Designing a minibinder against a Dyella universal stress protein

How can a small protein hold on to a surface that offers both exposed backbone and greasy side chains? That is the problem posed by this site on a universal stress protein from Dyella, where strands lie beside helices and loops. Backbone groups need hydrogen-bond partners, nonpolar side chains need a matching shape, and nearby charges need water or an opposite charge.

Target sequence: MFKHILLPIDTSEVSGGAARSAIELARACHAAVTSLFVVLPGLTDARYRRMREQGVREREQALGKRVAELRAAAADANVPYVDCTVQAGEPWDAILQVSREKGCDLVVMGTHARQGLSHLLLGSETQAVLARSKVPVLVFPPSRPPVC

Starting design, 93 residues: MSVKERAEKLLEKYKDFLGFPGGLEVEFHIYDNGEKIKVVFPSDGFSIEEVKKEYEELEKIKDEEARERLIKLFEVLFLIQIEKYKKYKKENE

Predicted structure:
């Protein structure tokens, strides 16, 4: 049985669906969840600093909402939950490093929507993690409405 | 108990709930002696034959510890799917 799930997050809808599924799985397994947000190094070019700073504040606000939602969902499910933020040049490397340091035994990630077939569109970070992980990686597709 | 026997037991217990519309798609990647294993659940629900095929693919995993973890993960995901179907059925009665 899995005991500690690492859940990489951002503010996308794909990340939101994977996060809800991770809490449901953690409840079923009696596992803990660590969410992980990776902060990329900022650009130092002054020409773009104001635009980047506004985007960063908006993203930080949305991330704060996502973490609050996860914490509430985890509390409702009686799932131990910790949020974690790290800075790294490569998100996949941070995901794998935090997984080892925290003793995670499962990584849960989302993926982009697929078009009418059973194929998943894997993002570059998901592909990098899948290629390198020593623990299982569970990839959830985006939520989709029921079809008849 | 063999993997096949576990699959048959699970399917018999929940046979009335198979075929639920809307799915859970799951992809597992693990390295076992340089081999990458990928397991995908159908997103359109489960048939008995599809579930048996997934157990057969899981049985081919050479790393026994990895095999057992992935079988248990599959079983937990199957049970989550069953609970979603039960909820769907009640809401549409």
């Amino acid at each position: 049985m899995f005991k500690h799930i690492l859940l990489p997050i951002d503010t996308s809808e794909v990340s939101g669906g994977a996060a809800r599924s991770a809490i449901e799985l953690a409840r079923a397994c009696h596992a803990a969840v660590t969410s992980l947000f990776v902060v990329l190094p900022g650009l130092t070019d002054a020409r773009y600093r104001r635009m980047r700073e506004q985007g960063v504040r908006e993203r930080e606000q949305a991330l704060g909402k996502r973490v609050a939602e996860l914490r509430a969902a985890a509390a409702d499910a009686n799932v131990p939950y910790v949020d974690c933020t790290v800075q790294a040049g490569e998100p996949w490397d941070a995901i794998l490093q935090v997984s080892r340091e925290k003793g995670c035994d499962l990584v849960v990630m989302g993926t982009h929507a697929r078009q009418g077939l059973s194929h998943l569109l894997l993002g570059s970070e998901t592909q990098a993690v899948l290629a390198r992980s020593k623990v299982p990686v569970l990839v959830f597709p985006p939520s989709r409405p029921p079809v008849c | 108990m063999s993997v096949k026997e576990r699959a048959e037991k699970l399917l018999e217990k929940y046979k009335d709930f198979l075929g639920f519309p809307g799915g859970l798609e799951v992809e597992f990647h693990i390295y076992d002696n340089g081999e990458k294993i990928k397991v995908v659940f159908p997103s359109d629900g489960f048939s008995i034959e599809e579930v048996k095929k997934e157990y057969e693919e899981l049985e081919k995993i050479k790393d026994e510890e990895a095999r057992e973890r992935l079988i248990k993960l599959f079983e937990v995901l199957f049970l989550i799917q069953i609970e979603k179907y039960k909820k769907y059925k009640k809401e549409n009665e």

The binder presents its first strand and its third helix to the site. Every structure and binding verdict here comes from computation, not from experiment. All changes are to the binder. Each variant is built from the best design so far and compared with it, and is kept only if it is predicted to improve on it.

1. Problem: What does the slightly longer side chain of V26L do in the first strand? Solution: Predicted binding is about the same. Valine rests against target L138, whereas leucine finds no lasting contact, so that touch seems dispensable in this pose.

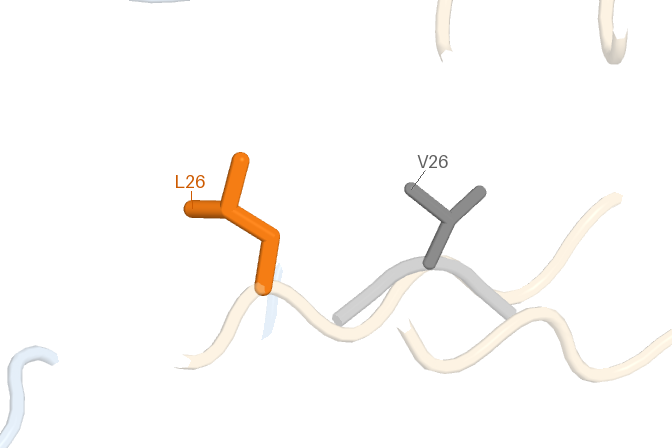
V26L, with no target residue close enough to draw; in the close-ups, the old side chain is gray, the new one orange and target residues blue. Here and below, any dashes link polar atoms that lie close in one sampled model; the discussion ignores those that don't recur across predictions.

2. Problem: How does S43M, a polar-to-nonpolar swap in a loop, affect the complex? Solution: No real difference is predicted. Neither serine nor methionine keeps in contact with the target, so the added nonpolar surface has no apparent partner.

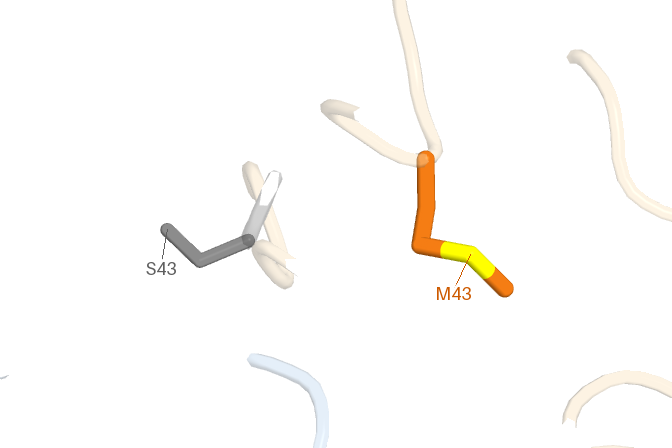
S43M, with no target residue near enough to be drawn.

3. Problem: What follows when F28L replaces a ring in the first strand with a branched chain? Solution: The variant is expected to be a stronger binder and becomes the best design so far. Both side chains lean on target L138, but the pose shifts. Binder H29 gains a backbone hydrogen bond with target V137, binder V26 reaches target F140, and binder E83 forms a salt bridge with target R27, while binder L77 leaves target L138. The smaller side chain may let the two strands pair more closely.

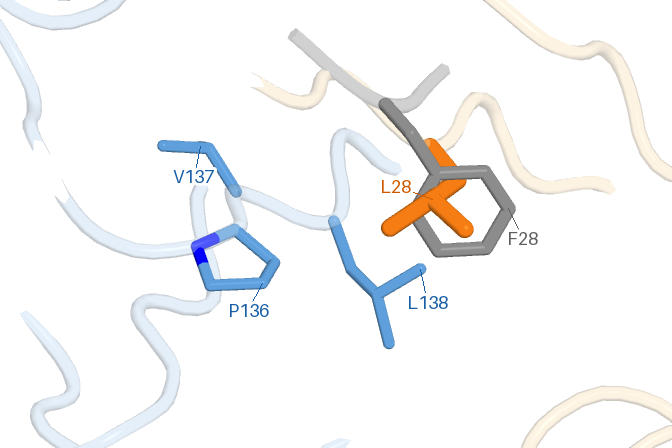
F28L beside target P136, V137 and L138.

4. Problem: How does the third helix respond to I80P/K84R? Solution: The predicted loss is large, and no reliable pose emerges. Binder I80 had lain against target E24, L25 and A28, while binder K84 formed a salt bridge with target E24. Arginine keeps the charge, but proline lacks the backbone NH that a helix uses, making it the likelier, though unproven, cause.

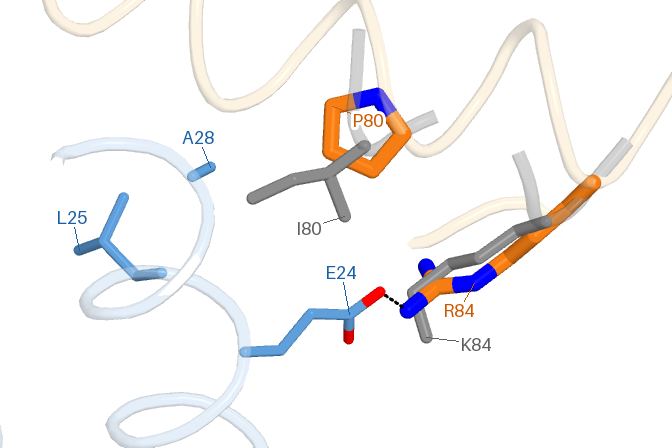
I80P/K84R with target E24, L25 and A28.

5. Problem: What happens when L28F/L73V restores the strand's ring and shortens a helix side chain? Solution: Predicted binding is essentially level. In a shifted pose, F28 touches target F2, L106, P136 and V137 as well as L138. V73 keeps target L25 and L138 but loses F2, and the salt bridge from binder E83 disappears. Gains and losses may cancel, and L28 and L73 stay.

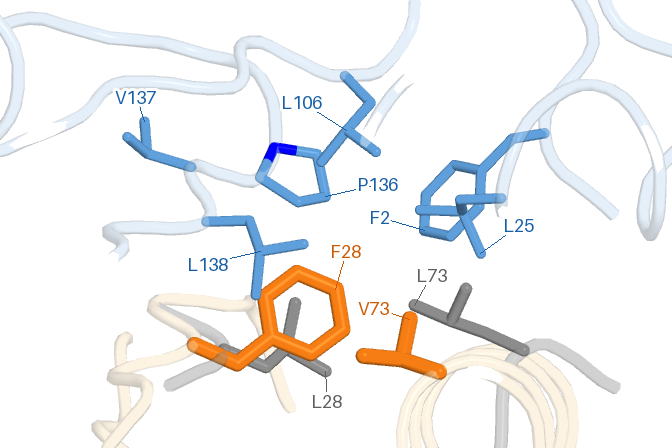
L28F/L73V among target F2, L25, L106, P136, V137 and L138.

6. Problem: And if the shorter helix residue comes with a charge reversal in the strand, as E27K/L73V? Solution: This variant is predicted to bind far worse and cannot be placed with confidence. Binder E27 had paired its backbone with target V139, and binder L73 had covered target F2, L25 and L138. Lysine can make the same backbone bond, so its charge may be at fault, or V73 may be tolerated only alongside F28.

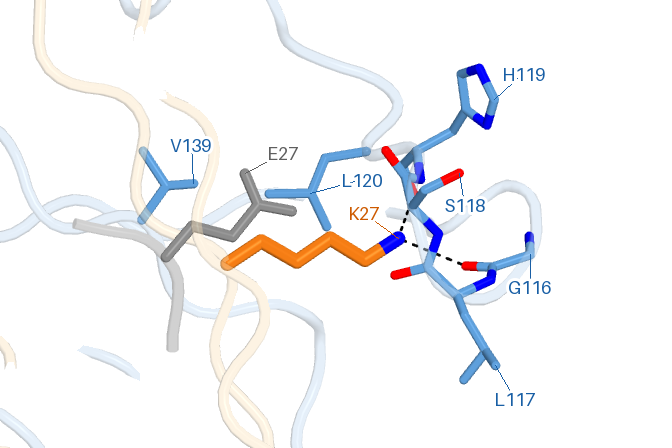
E27K near target L117, H119, L120 and V139.

7. Problem: What does R69H, a shorter and mostly neutral side chain, do in the third helix? Solution: It is predicted to destabilize the complex severely, leaving no dependable pose. Arginine only grazes target M1 and F2, which does not explain so large an effect. Its reach or charge may matter.

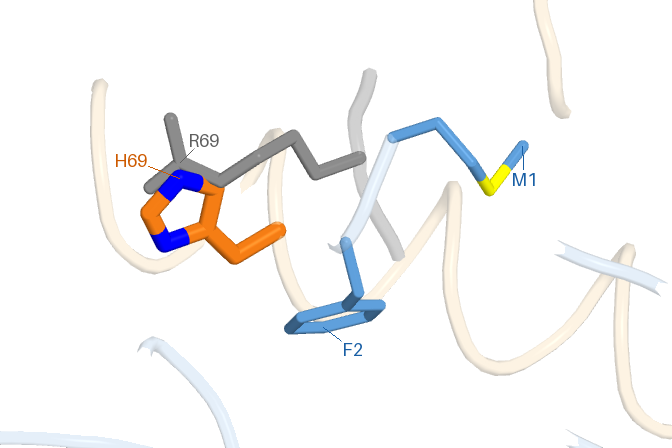
R69H next to target M1 and F2.

8. Problem: Does the more flexible side chain of L24M matter in the loop before the first strand? Solution: The prediction hardly moves. Leucine just brushes target F140 and methionine holds no steady contact, so little seems to be at stake.

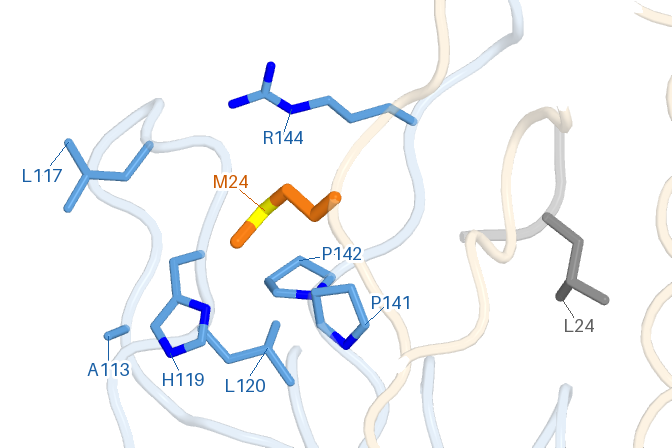
L24M with nearby target residues including L120, P141, P142 and R144.

9. Problem: What is the effect of a positive charge in the first strand, from L28K? Solution: A weaker binder is expected. Lysine still lies against target L138, as leucine does, so contact alone is not enough. Its charged tip probably pays for giving up water in a nonpolar spot that accepts leucine or phenylalanine.

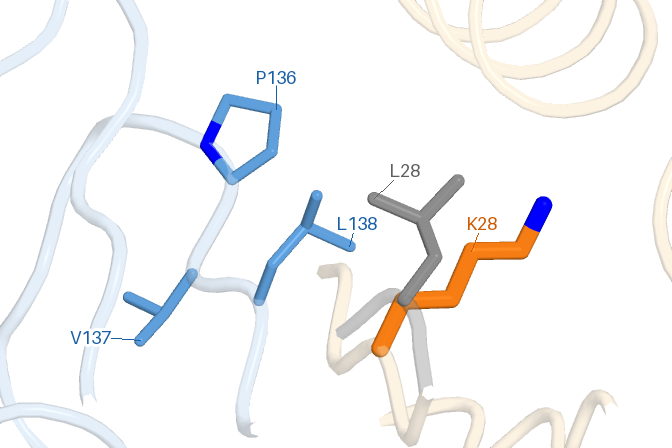
L28K facing target P136, V137 and L138.

10. Problem: How does the design fare with L18I/V76T, a loop isomer swap plus a new hydroxyl in the third helix? Solution: The predicted gain is large, and this becomes the best design so far. Position 18 has no steady target contact before or after. T76 keeps target A28 and trades C29 for M1, while binder L70 settles onto target F2 and P136. Threonine, shaped like valine but more polar, may help reseat the helix, though the two changes cannot be credited separately.

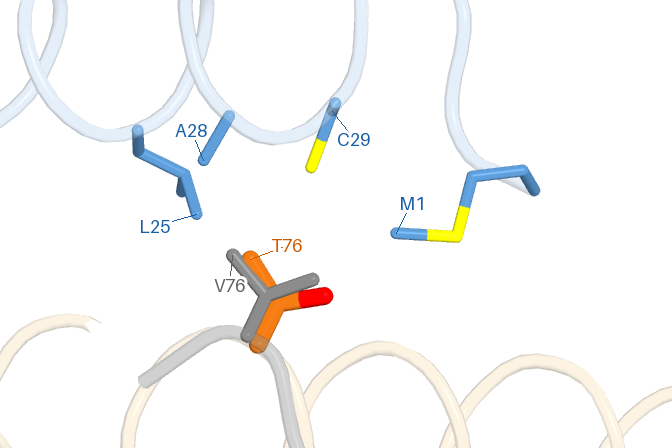
V76T among target M1, L25, A28 and C29.

11. Problem: What comes of L70F/L73V, which enlarges one helix side chain and shrinks another? Solution: Predicted binding is much worse. F70 keeps target P136 but loses F2, and V73 keeps target F2 but loses L25. Other contacts go too: binder Y31 with target K134, binder T76 with target A28, and the salt bridge from binder R69 to target D105. Apparently bulk cannot simply be moved along this helix face.

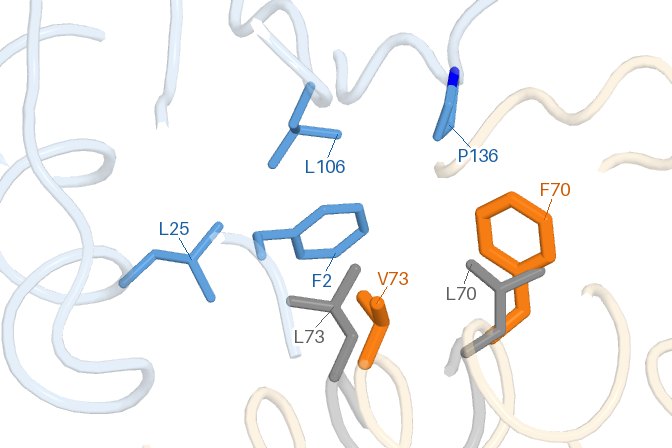
L70F/L73V with target F2, L25, L106 and P136.

12. Problem: What do two large aromatic residues, E25W/H29F, bring to the first strand and the loop before it? Solution: They bring a predicted loss. W25 still touches target P141 but cannot make the glutamate's salt bridge with target R144. F29 keeps target L130 and the backbone bond to V137, and adds V139, while binder Y31 leaves target K134. The extra nonpolar contact seems not to repay what is lost.

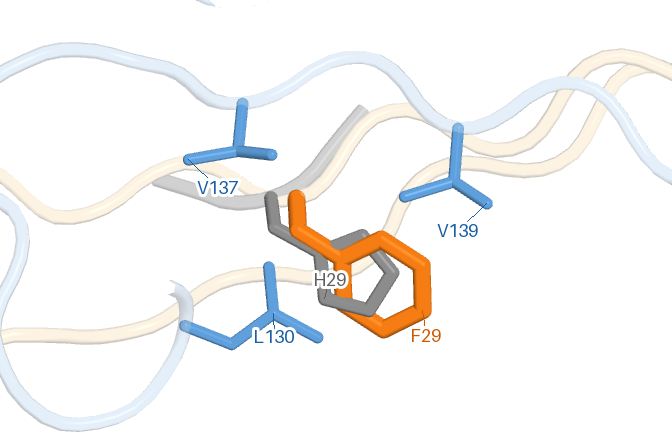
H29F against target L130, V137 and V139.

13. Problem: Where does D44E/R69M lead, with a longer acid in a loop and one charge fewer in the helix? Solution: The variant is expected to be a much weaker binder. E44 gains a salt bridge with target R144. M69 still touches target F2 but loses the bridge to D105, and binder L70 comes off target F2 and P136. Together with R69H, this suggests that the arginine helps position the helix.

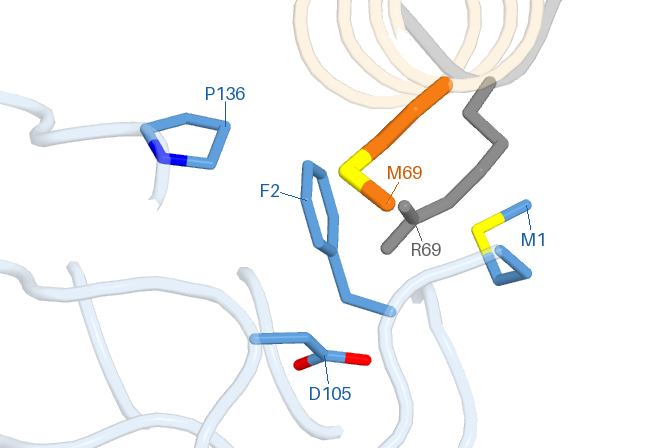
R69M with target M1, F2, D105 and P136.

14. Problem: How do two neighboring charge changes, E25K/V26D, play out at the start of the first strand? Solution: They are predicted to destabilize the complex greatly. K25 gives up target P141 and the bridge to R144, merely skimming S143, and D26 leaves target L138 and F140, only brushing P141. The strand slips, with binder H29 bonding to the backbone of target V139 instead of V137. Repulsion from target R144 and an acid facing nonpolar residues are both plausible causes.

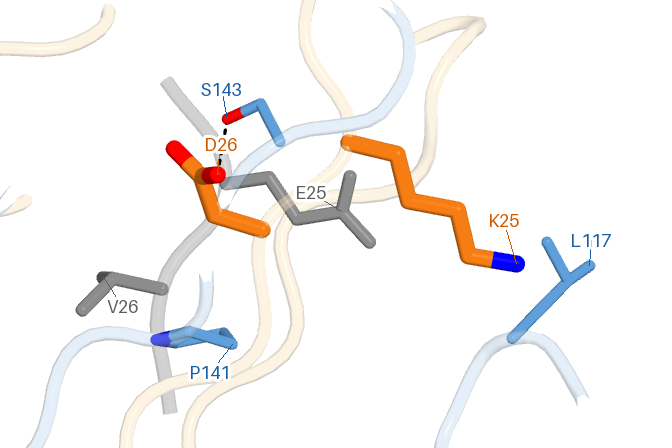
E25K/V26D near target L117, P141 and S143.

15. Problem: Does the single carbon removed by I80V make a difference in the third helix? Solution: Yes, the variant is predicted to bind worse. Isoleucine spans target E24, L25 and A28, whereas valine reaches only E24. The shorter side chain probably leaves a gap between the helices.

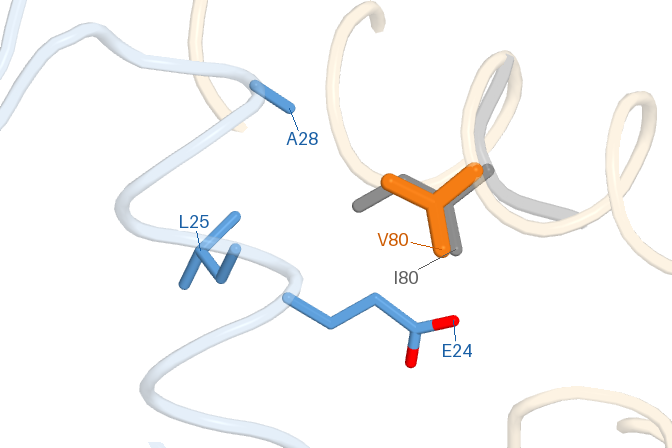
I80V opposite target E24, L25 and A28.

16. Problem: What results from H29Q/K72E, an amide in the strand and a reversed charge in the helix? Solution: A large loss is predicted. Q29 retains target L130 and the backbone bond to V137, while E72 stays on target M1 and adds a hydrogen bond to its backbone. Binder I30 also gains target P136, and binder L73 gains L138. These contacts do not account for the result.

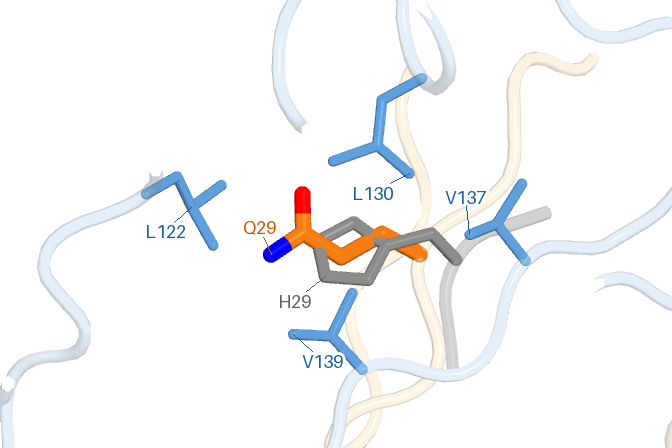
H29Q with target L122, L130, V137 and V139.

17. Problem: What if Y31R/L73K adds a positive charge to both strand and helix? Solution: Binding is predicted to be far worse, with no trustworthy pose. Binder Y31 had rested on target K134, and binder L73 on target F2 and L25. Arginine may be repelled by the target lysine, and K73 would bring a charge into a greasy patch. Either could be responsible.

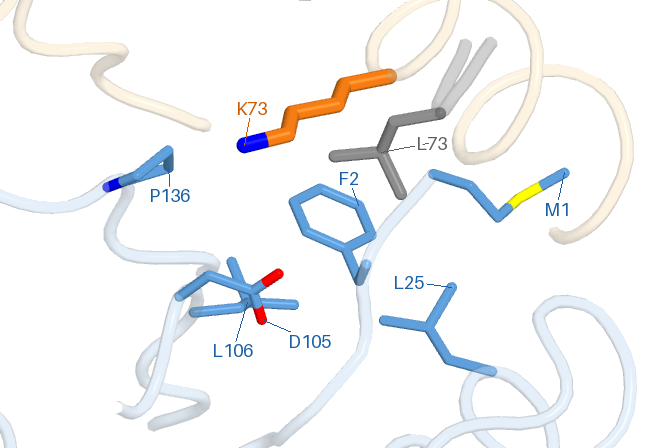
L73K among target M1, F2, L25, D105, L106 and P136.

18. Problem: What happens when two changes seen in different variants are combined as D44E/K72E? Solution: The pair is predicted to stabilize the complex and is kept. Position 44 has no steady target contact with either acid. E72 again rests on target M1 and adds the backbone hydrogen bond, perhaps favored by the positive charge at the chain's start. Neither change is isolated, but the result points to R69M and H29Q as the likelier culprits in variants 13 and 16.

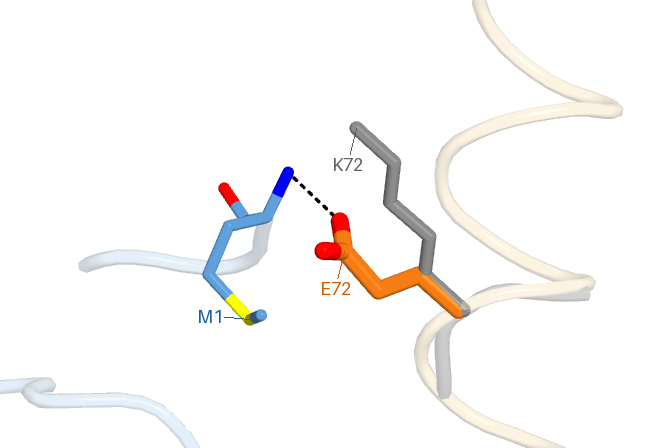
K72E beside target M1.

The best design overall carries L18I/F28L/D44E/K72E/V76T. It is expected to be a much stronger binder than the starting design, and its interface is modelled with confidence.

Final design: MSVKERAEKLLEKYKDFIGFPGGLEVELHIYDNGEKIKVVFPSEGFSIEEVKKEYEELEKIKDEEARERLIELFETLFLIQIEKYKKYKKENE

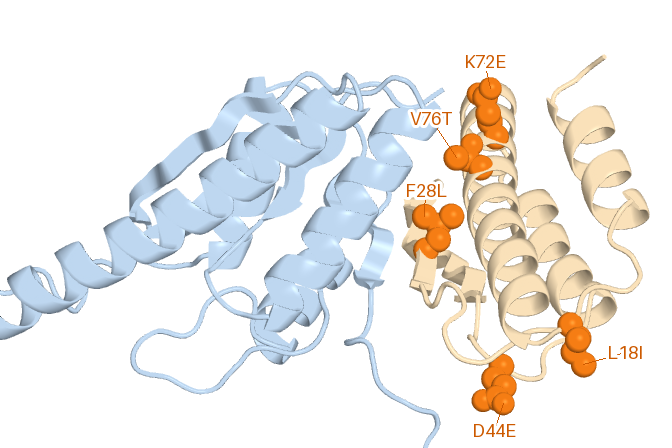
The whole final complex, with the target in pale blue, the binder in pale orange and side chains that differ from the start as orange spheres.

So what does this target want? The predictions favor a strand that pairs with the target's own, through backbone bonds from binder E27 to target V139 and from binder H29 to target V137. Nonpolar binder residues V26 and L28 cover target L138, with V26 also reaching F140. Histidine at 29 and tyrosine at 31 are best retained, against target L130 and K134, as are the glutamates at 25 and 27.

On the helix, the predictions favor leucines at 70 and 73 over the patch formed by target F2, L25, L106 and P136, a small threonine at 76 against target A28, and a full-length isoleucine at 80 against target E24 and L25. Charged binder residues border this core: R69 meets target D105, E72 meets target M1, and K84 meets target E24. The predictions argue against charges at nonpolar binder positions 26, 28 and 73, proline in the helix, and replacing R69, although several of these warnings rest on paired changes.